The surface this nanobody covers on its target, a bacterial FHA domain-containing protein, is built largely from two loops. One is a run of mostly small and hydrophobic residues, and the other presents a pair of glycines and a leucine. Beside them, a helix offers glutamine and asparagine side chains, and neighboring strands contribute arginines.

Target sequence: MGWFGGAVLQTMGSVPGDYEVITVSTTAVGLTGTKIRPTSGTFKGLTAQAVLVSLDNGDVRFRIDGGLPTASNGHSLTSGDTLVLNGSQSLLNFRAIRQGDTNGILRVTYYY

Starting nanobody: QVQLQESGGGLVQPGGSLRLSCAASGFTVSDNYMYWVRQAPEKGLEWVSTISGYYGLTYYKDSVKGRFTVSRDNAKNTLYLQMNSLKPEDAAQYYCATEDPENRPFIYRGQGTQVTVSS

Predicted structure:
């Protein structure tokens, strides 16, 4: 009997059900509310529990504690980095802003 | 149309109190993240406080925690900032803000109200 791995067990209870691209400029931006809590489609009535985020183009700063980041305040995320946010309130609180002179491009996958 | 109108600013002595109001129209305050931000002369915008839309969770910049209280009156569709124990460093133009619920860039909608703290 072959081993089929714990990766399947890691995805139990979560479905990668939506995707978006967010341009991060000089005004703080969050995740799309109707993707966190869909009002239609397959995941209607559910709340996303996690996101996978990757950053392209420019660097950003972000916060997940309810505060707003600035170009010099918040967690630094450098182009090429990835991050996983767990917990629906972290997703709801997430806000990012451009750190330097080049817009960041966030690529976000929502897990339901 | 989303509109926000701040009021309640003024001149107070150090240690004094003010209550700022933010009347909102075109959206429901309790459905949206609402913010207080401030700007002193020749400085950038500074985040002060947040109230979340669904649960009404409140968050504060460390330097105002315990002195300022953000709240809302959903029947009046109005956001408030109670400011106690005011310090000279709190002097600024105060703005309330919300986000575009459909397209998400962050939007500041009000003209602001001035808070001056002088001895």
């Amino acid at each position: 009997m072959g081993w089929f791995g714990g990766a399947v067990l890691q995805t139990m209870g979560s479905v990668p059900g939506d995707y978006e691209v967010i341009t991060v400029s000089t005004t703080a931006v969050g995740l799309t509310g109707t993707k966190i809590r869909p009002t239609s489609g397959t995941f209607k009535g559910l709340t996303a529990q996690a996101v996978l985020v990757s950053l392209d183009n420019g660097d950003v700063r972000f916060r997940i504690d309810g505060g707003l980041p600035t170009a010099s305040n918040g967690h630094s995320l450098t182009s090429g980095d990835t991050l996983v946010l767990n917990g629906s309130q972290s997703l709801l609180n997430f806000r990012a802003i451009r750190q330097g002179d080049t817009n960041g491009i966030l690529r976000v996958t929502y897990y339901y | 149309q989303v509109q926000l109108q701040e009021s309640g600013g003024g001149l107070v002595q150090p240690g004094g109190s003010l209550r700022l109001s933010c009347a909102a129209s075109g959206f429901t305050v309790s459905d949206n993240y609402m913010y207080w931000v401030r700007q002193a002369p020749e400085k950038g915008l500074e985040w002060v406080s947040t109230i979340s839309g669904y649960y009404g969770l409140t968050y504060y910049k460390d330097s105002v925690k315990g002195r300022f209280t953000v709240s809302r009156d959903n029947a009046k569709n109005t956001l408030y900032l109670q400011m106690n124990s005011l310090k000279p460093e709190d002097a600024a133009q105060y703005y309330c803000a919300t986000e575009d619920p459909e397209n998400r860039p962050f939007i500041y909608r009000g003209q602001g109200t001035q808070v001056t703290v002088s001895s």

All structures and binding effects here are computed by a model, not measured. Each design is made from the best one so far, called the baseline, and compared with it. Substitutions are always in the nanobody, and numbering runs sequentially along each chain instead of following an antibody scheme.

The first design changes Arg104 to Ala in the CDR3 loop, and computed binding drops sharply. The arginine lies against the target's Val29, and with alanine the model finds no reliable placement for the nanobody. A lone methyl group probably cannot cover the surface that the long side chain does.

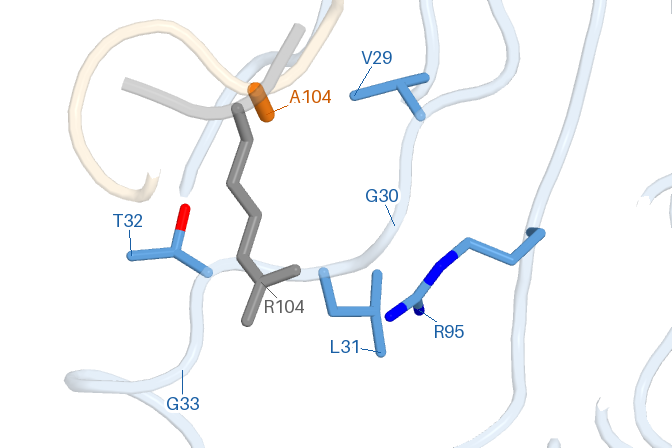
Arg104 to Ala, with the old side chain in gray, the new one in orange, and target residues Val29 to Gly33 and Arg95 in blue. Throughout, dashed lines are the polar contacts of just the one model drawn; a bond that most other predictions lack is treated as absent in the text.

Pairing Tyr55 to Asp in CDR2 with Glu99 to Asp in CDR3 leaves predicted binding about the same. Either residue at 55 only grazes the target's Gln89, and either acid at 99 forms a salt bridge with its Arg95. The nanobody's Tyr33 and Ile107 gain packing against target Asn93 and Thr27, respectively, without net benefit, so the baseline stays.

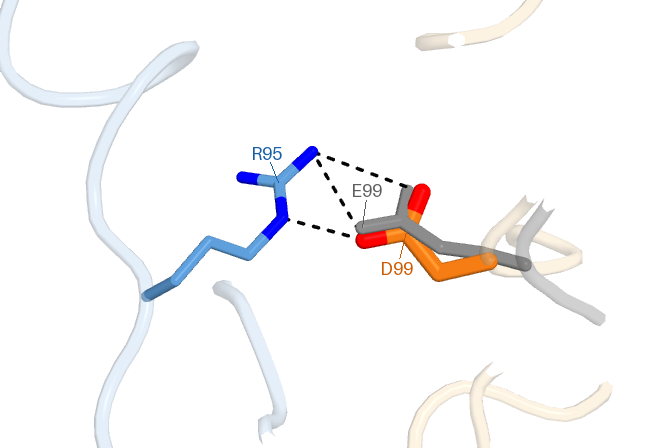
Glu99 to Asp beside the target's Arg95.

Changing Tyr35 to Ser in CDR1 along with Arg104 to Ser is expected to reduce affinity greatly. Tyr35 rests on the target's Leu68 and hydrogen-bonds to its Arg95. Serine is probably too short to do either job, or to reach target Val29 from position 104, and no convincing complex emerges.

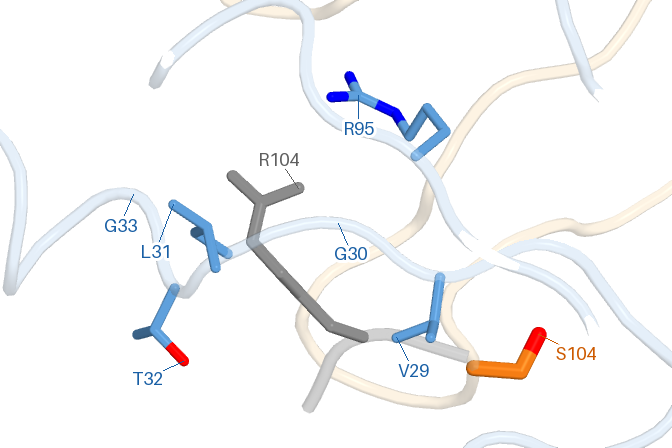
Arg104 to Ser, laid onto the baseline's pose, near target Val29 to Gly33 and Arg95.

The combination of Tyr35 to Phe and Arg104 to Ile is predicted to weaken binding severely. Both replacements retain bulk, yet the binding mode becomes uncertain. Phenylalanine lacks the hydroxyl that meets target Arg95, while isoleucine is shorter than arginine and branched. Either could be responsible.

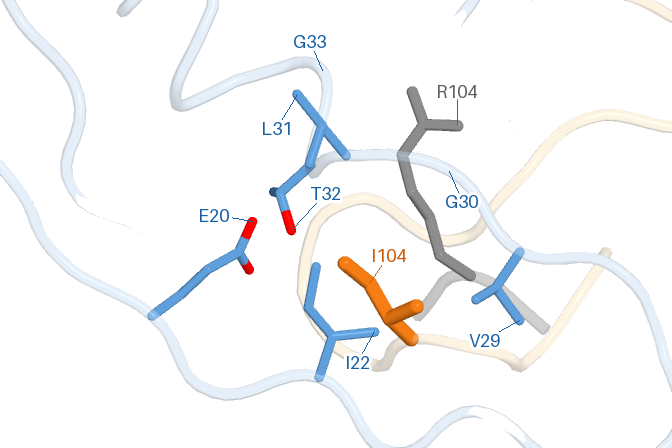
Arg104 to Ile with target Glu20, Ile22 and Val29 to Gly33.

With Tyr59 to Arg in CDR2, computed binding goes far down. The tyrosine lies across the target's Asp65 and Gly66 and hydrogen-bonds to its Asn93. Arginine might seem a good partner for that aspartate, but the model cannot settle on a bound position, which suggests that a flat ring suits this spot better than a flexible cation.

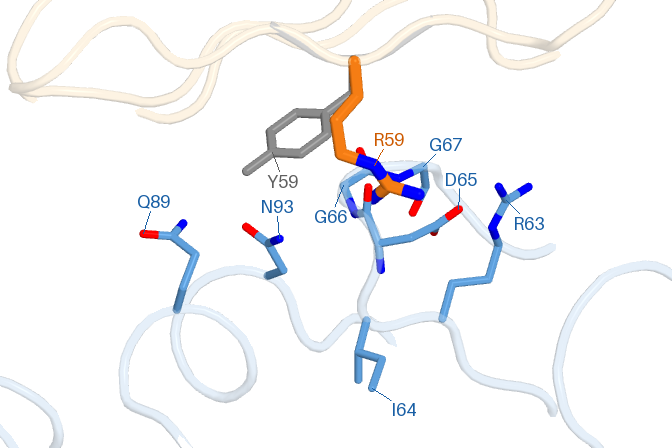
Tyr59 to Arg, overlaid on the baseline's pose, with target Arg63 to Gly67, Gln89 and Asn93.

A design carrying Tyr33 to Phe in CDR1 and Glu99 to Gln is expected to be a much weaker binder. Tyr33 hydrogen-bonds to the target's Gln89, Asn93 and Leu92 backbone, and Glu99 pairs with its Arg95. The substitutions roughly preserve shape while removing a hydroxyl and a charge, so lost polar interactions are the likely reason no dependable complex forms.

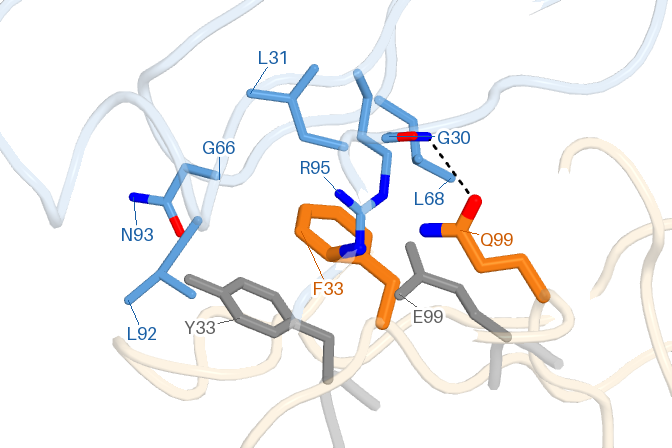
Tyr33 to Phe and Glu99 to Gln among target residues including Leu92, Asn93 and Arg95.

Substituting Tyr33 to Ile and Tyr35 to Phe together sends computed binding steeply down. CDR1 loses the hydroxyls it directs at the target's helix and at its Arg95, and the nanobody's placement becomes unreliable. Purely hydrophobic side chains seem a poor match for these polar partners.

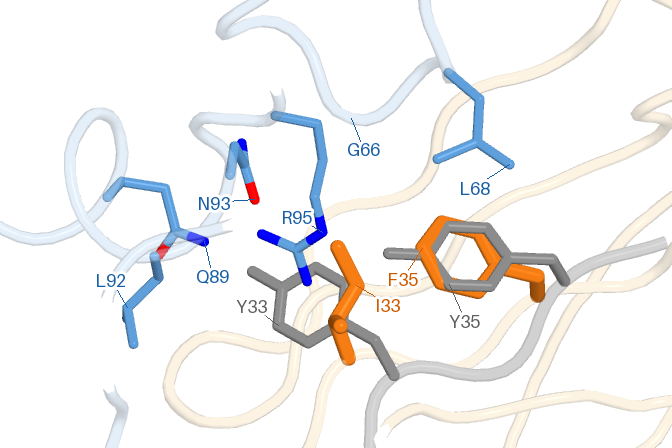
Tyr33 to Ile and Tyr35 to Phe facing target Leu68, Gln89, Leu92, Asn93 and Arg95.

On its own, Tyr33 to Phe is predicted to weaken binding greatly. The ring that leans on target Leu92 is still available, but the model no longer places the nanobody with any certainty. Only the hydroxyl has gone, making this good evidence that its hydrogen bonds to the helix anchor the interface.

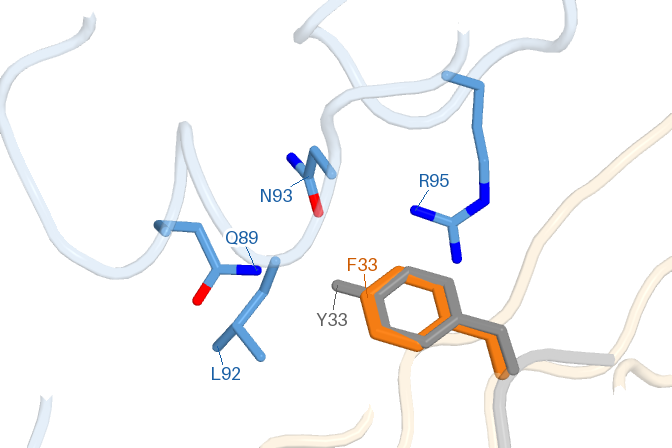
Tyr33 to Phe with target Gln89, Leu92, Asn93 and Arg95.

Combining Tyr55 to Asp with Phe106 to Val in CDR3 is predicted to strengthen binding. Position 55 trades a glancing contact with target Gln89 for a salt bridge with Arg37. Where Phe106 sat against target Leu68, the smaller valine just brushes Thr27. The nanobody's framework Trp47 also gains packing on target Gly66, and its Tyr59 adds a hydrogen bond to Gln89, perhaps reflecting a small shift in seating. This comparison cannot divide the credit, and both substitutions enter the baseline.

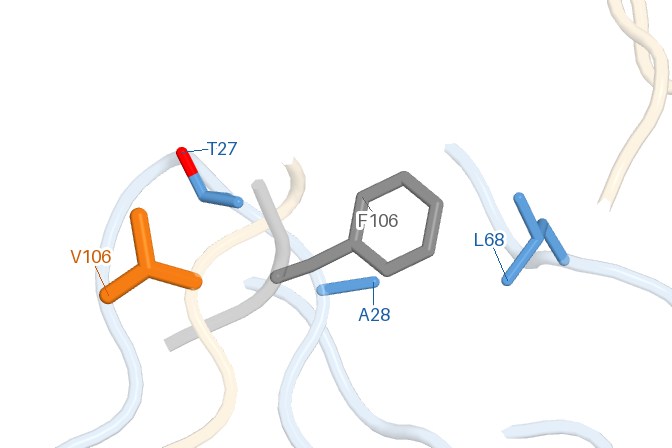
Phe106 to Val near target Thr27, Ala28 and Leu68.

Next come Tyr35 to Ile and Arg104 to Thr, which are expected to reduce affinity sharply. In this baseline Arg104 only skims the target's Thr23, whereas Tyr35 still engages its Leu68 and Arg95. Losing the ring and hydroxyl could explain why no trustworthy complex appears, although the threonine may contribute too.

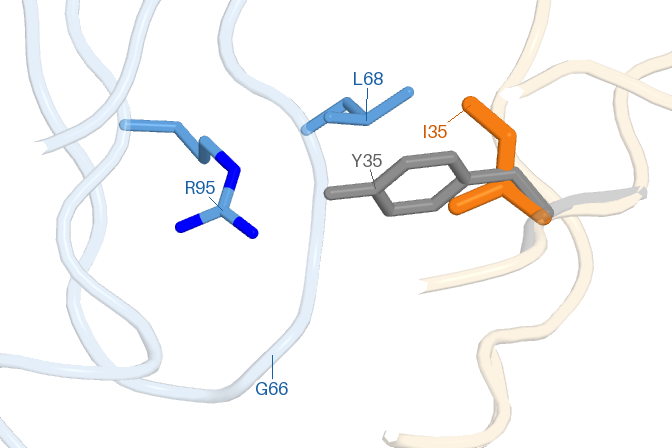
Tyr35 to Ile, placed on the baseline's pose, with target Gly66, Leu68 and Arg95.

When Glu99 to Asp is made alone, computed binding goes up, and the substitution joins the baseline. Both acids form the salt bridge with target Arg95, so the contacts do not explain the gain. This design differs from the earlier, neutral Asp55 and Asp99 pairing only by Val106, which implies that valine is preferable to phenylalanine in this setting.

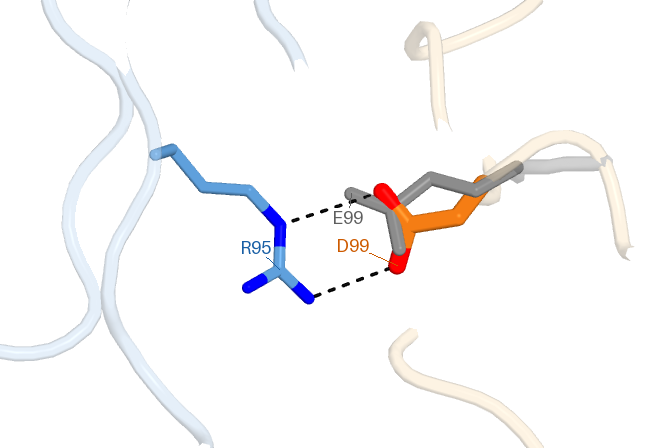
Glu99 to Asp and the target's Arg95.

Asp55 to His together with Pro105 to Ile in CDR3 has little effect on expected affinity. By now Asp55 makes only marginal contact with target Gln89, and histidine finds no lasting partner. Position 105 moves its packing from target Thr27 to Val29. The nanobody's Arg104 gains hydrogen bonds and packing along target Gly30 to Thr32, while its Tyr54 stops packing against Arg37. These changes may cancel out, and neither substitution is kept.

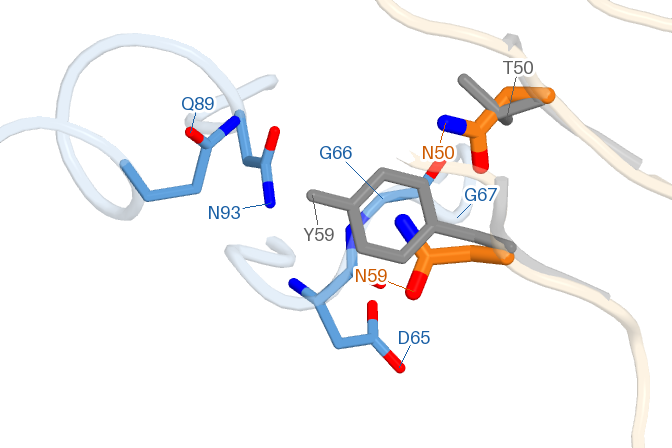
Pro105 to Ile is not shown here; this view has Tyr59 to Asn and Thr50 to Asn.



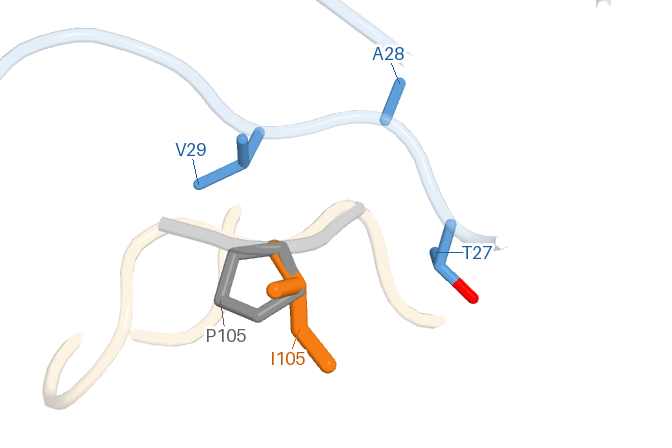
Pro105 to Ile alongside target Thr27, Ala28 and Val29.

Changing Tyr33 to Gln is expected to give a far weaker binder. Glutamine keeps a hydrogen bond to target Asn93 but loses those to Gln89 and the Leu92 backbone, along with the ring's packing on Leu92, Asn93 and Arg95. Given the phenylalanine result, the site appears to need ring and hydroxyl together.

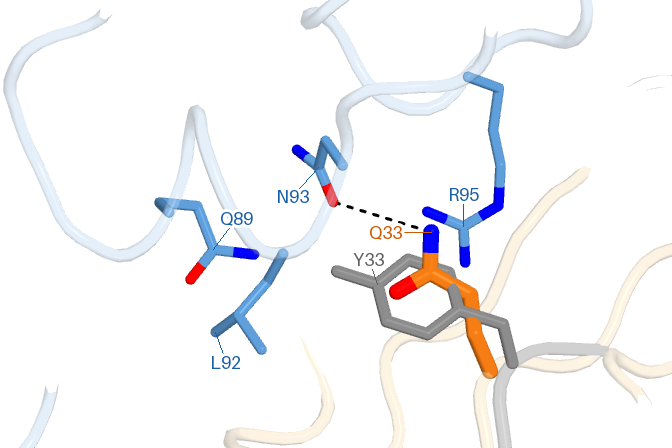
Tyr33 to Gln beside target Gln89, Leu92, Asn93 and Arg95.

With Tyr35 to Trp, computed binding goes down. Tryptophan still covers target Leu68, but it packs against Arg95 without the hydrogen bond. The nanobody's Val106 also loses the backbone hydrogen bond and packing it has in the baseline with target Ala28, so the larger ring may be nudging CDR3 out of place.

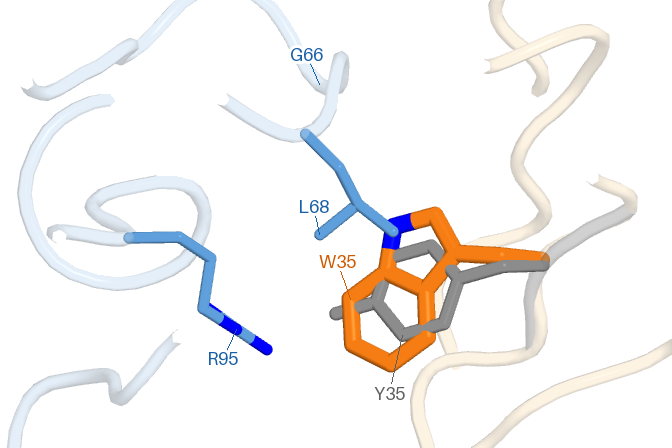
Tyr35 to Trp with target Gly66, Leu68 and Arg95.

Making Tyr54 to Asp in CDR2 along with Pro105 to Ala is expected to enhance affinity, and both are carried forward. Tyr54 hydrogen-bonds to and lies against target Arg37, whereas aspartate has no consistent contact. Alanine swaps proline's packing on target Thr27 for light touches along Thr27 to Val29, and the nanobody's Tyr59 loses its hydrogen bond to Gln89. These thinner contacts do not account for the improvement, and neither substitution can be credited alone.

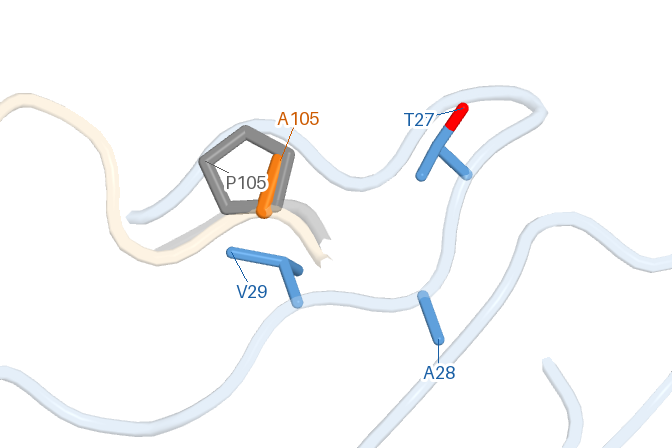
Pro105 to Ala next to target Thr27, Ala28 and Val29.

Val106 to Trp is predicted to weaken binding drastically. The valine sits against target Ala28 and Leu68, with its backbone hydrogen-bonded to that of Ala28. Tryptophan yields no credible bound arrangement, probably because it is too bulky for such a close approach. That also fits valine's advantage over phenylalanine.

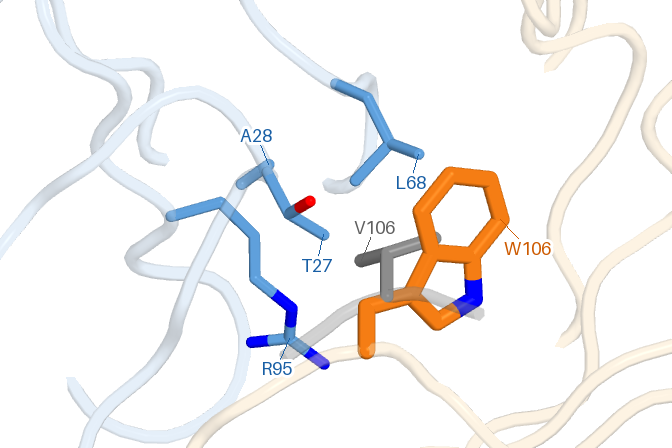
Val106 to Trp among target Thr27, Ala28, Leu68 and Arg95.

After Asp99 to Leu, computed binding falls a long way. Leucine resembles aspartate in shape but cannot form the salt bridge with target Arg95, and the complex becomes poorly defined. Both acids are accepted here, so negative charge appears to be the main requirement.

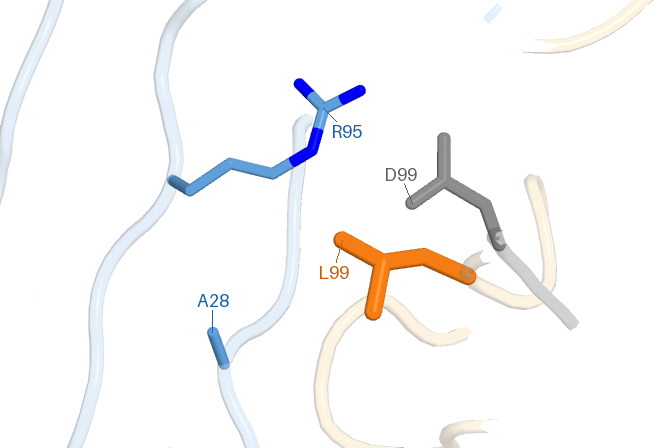
Asp99 to Leu, laid onto the baseline's pose, with target Ala28 and Arg95.

Tyr33 to Glu combined with Tyr59 to Val is expected to reduce affinity heavily. Both tyrosines hydrogen-bond to target Asn93 while their rings cover neighboring surface, and without them the model finds no secure placement. Glutamate lacks the ring and normally cannot donate a hydrogen bond, and valine is short and nonpolar, so both may be at fault.

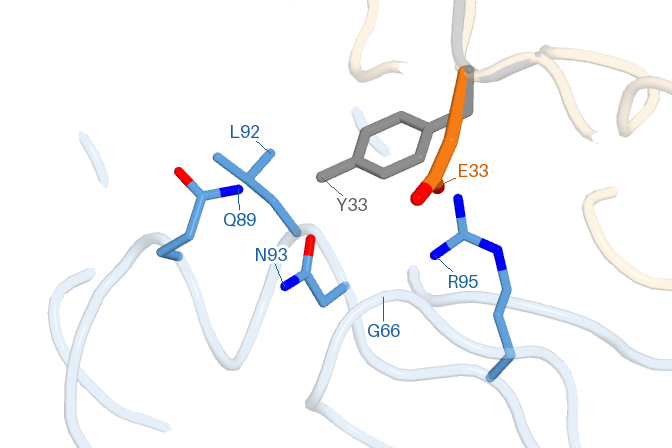
Tyr33 to Glu, overlaid on the baseline's pose, with target Gly66, Gln89, Leu92, Asn93 and Arg95.

The best design of the series carries Tyr54 to Asp, Tyr55 to Asp, Glu99 to Asp, Pro105 to Ala and Phe106 to Val. It is predicted to bind far more strongly than the start, with a confidently modelled interface.

Its sequence: QVQLQESGGGLVQPGGSLRLSCAASGFTVSDNYMYWVRQAPEKGLEWVSTISGDDGLTYYKDSVKGRFTVSRDNAKNTLYLQMNSLKPEDAAQYYCATDDPENRAVIYRGQGTQVTVSS

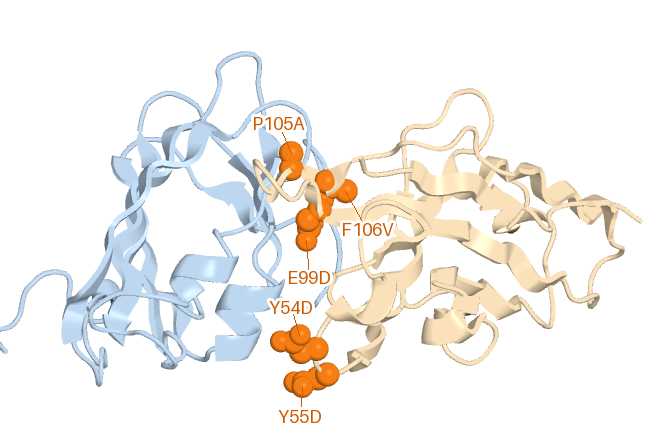
The whole final complex, with the target in pale blue, the nanobody in pale orange and the side chains that differ from the start as orange spheres.

For this target, the predictions favor a nanobody with tyrosines that both pack and hydrogen-bond. Tyr33 meets the target's helix at Gln89, Leu92 and Asn93, Tyr35 spans its Leu68 and Arg95, and Tyr59 covers its Asp65 and Gly66 while reaching Asn93. They also favor an acid at 99 facing target Arg95, preferably aspartate when 106 is valine, and that compact valine against target Ala28 and Leu68. The nanobody's Trp47, Thr50 and Leu57 complete the interface, though none is varied alone.

Binder positions 54, 55 and 105 leave more room for variation. Arg104 is best kept despite its modest contacts, since every design replacing it is predicted to bind much more weakly. The predictions argue against stripping rings or hydroxyls from the central tyrosines, neutralizing position 99, or crowding 35 or 106 with tryptophan.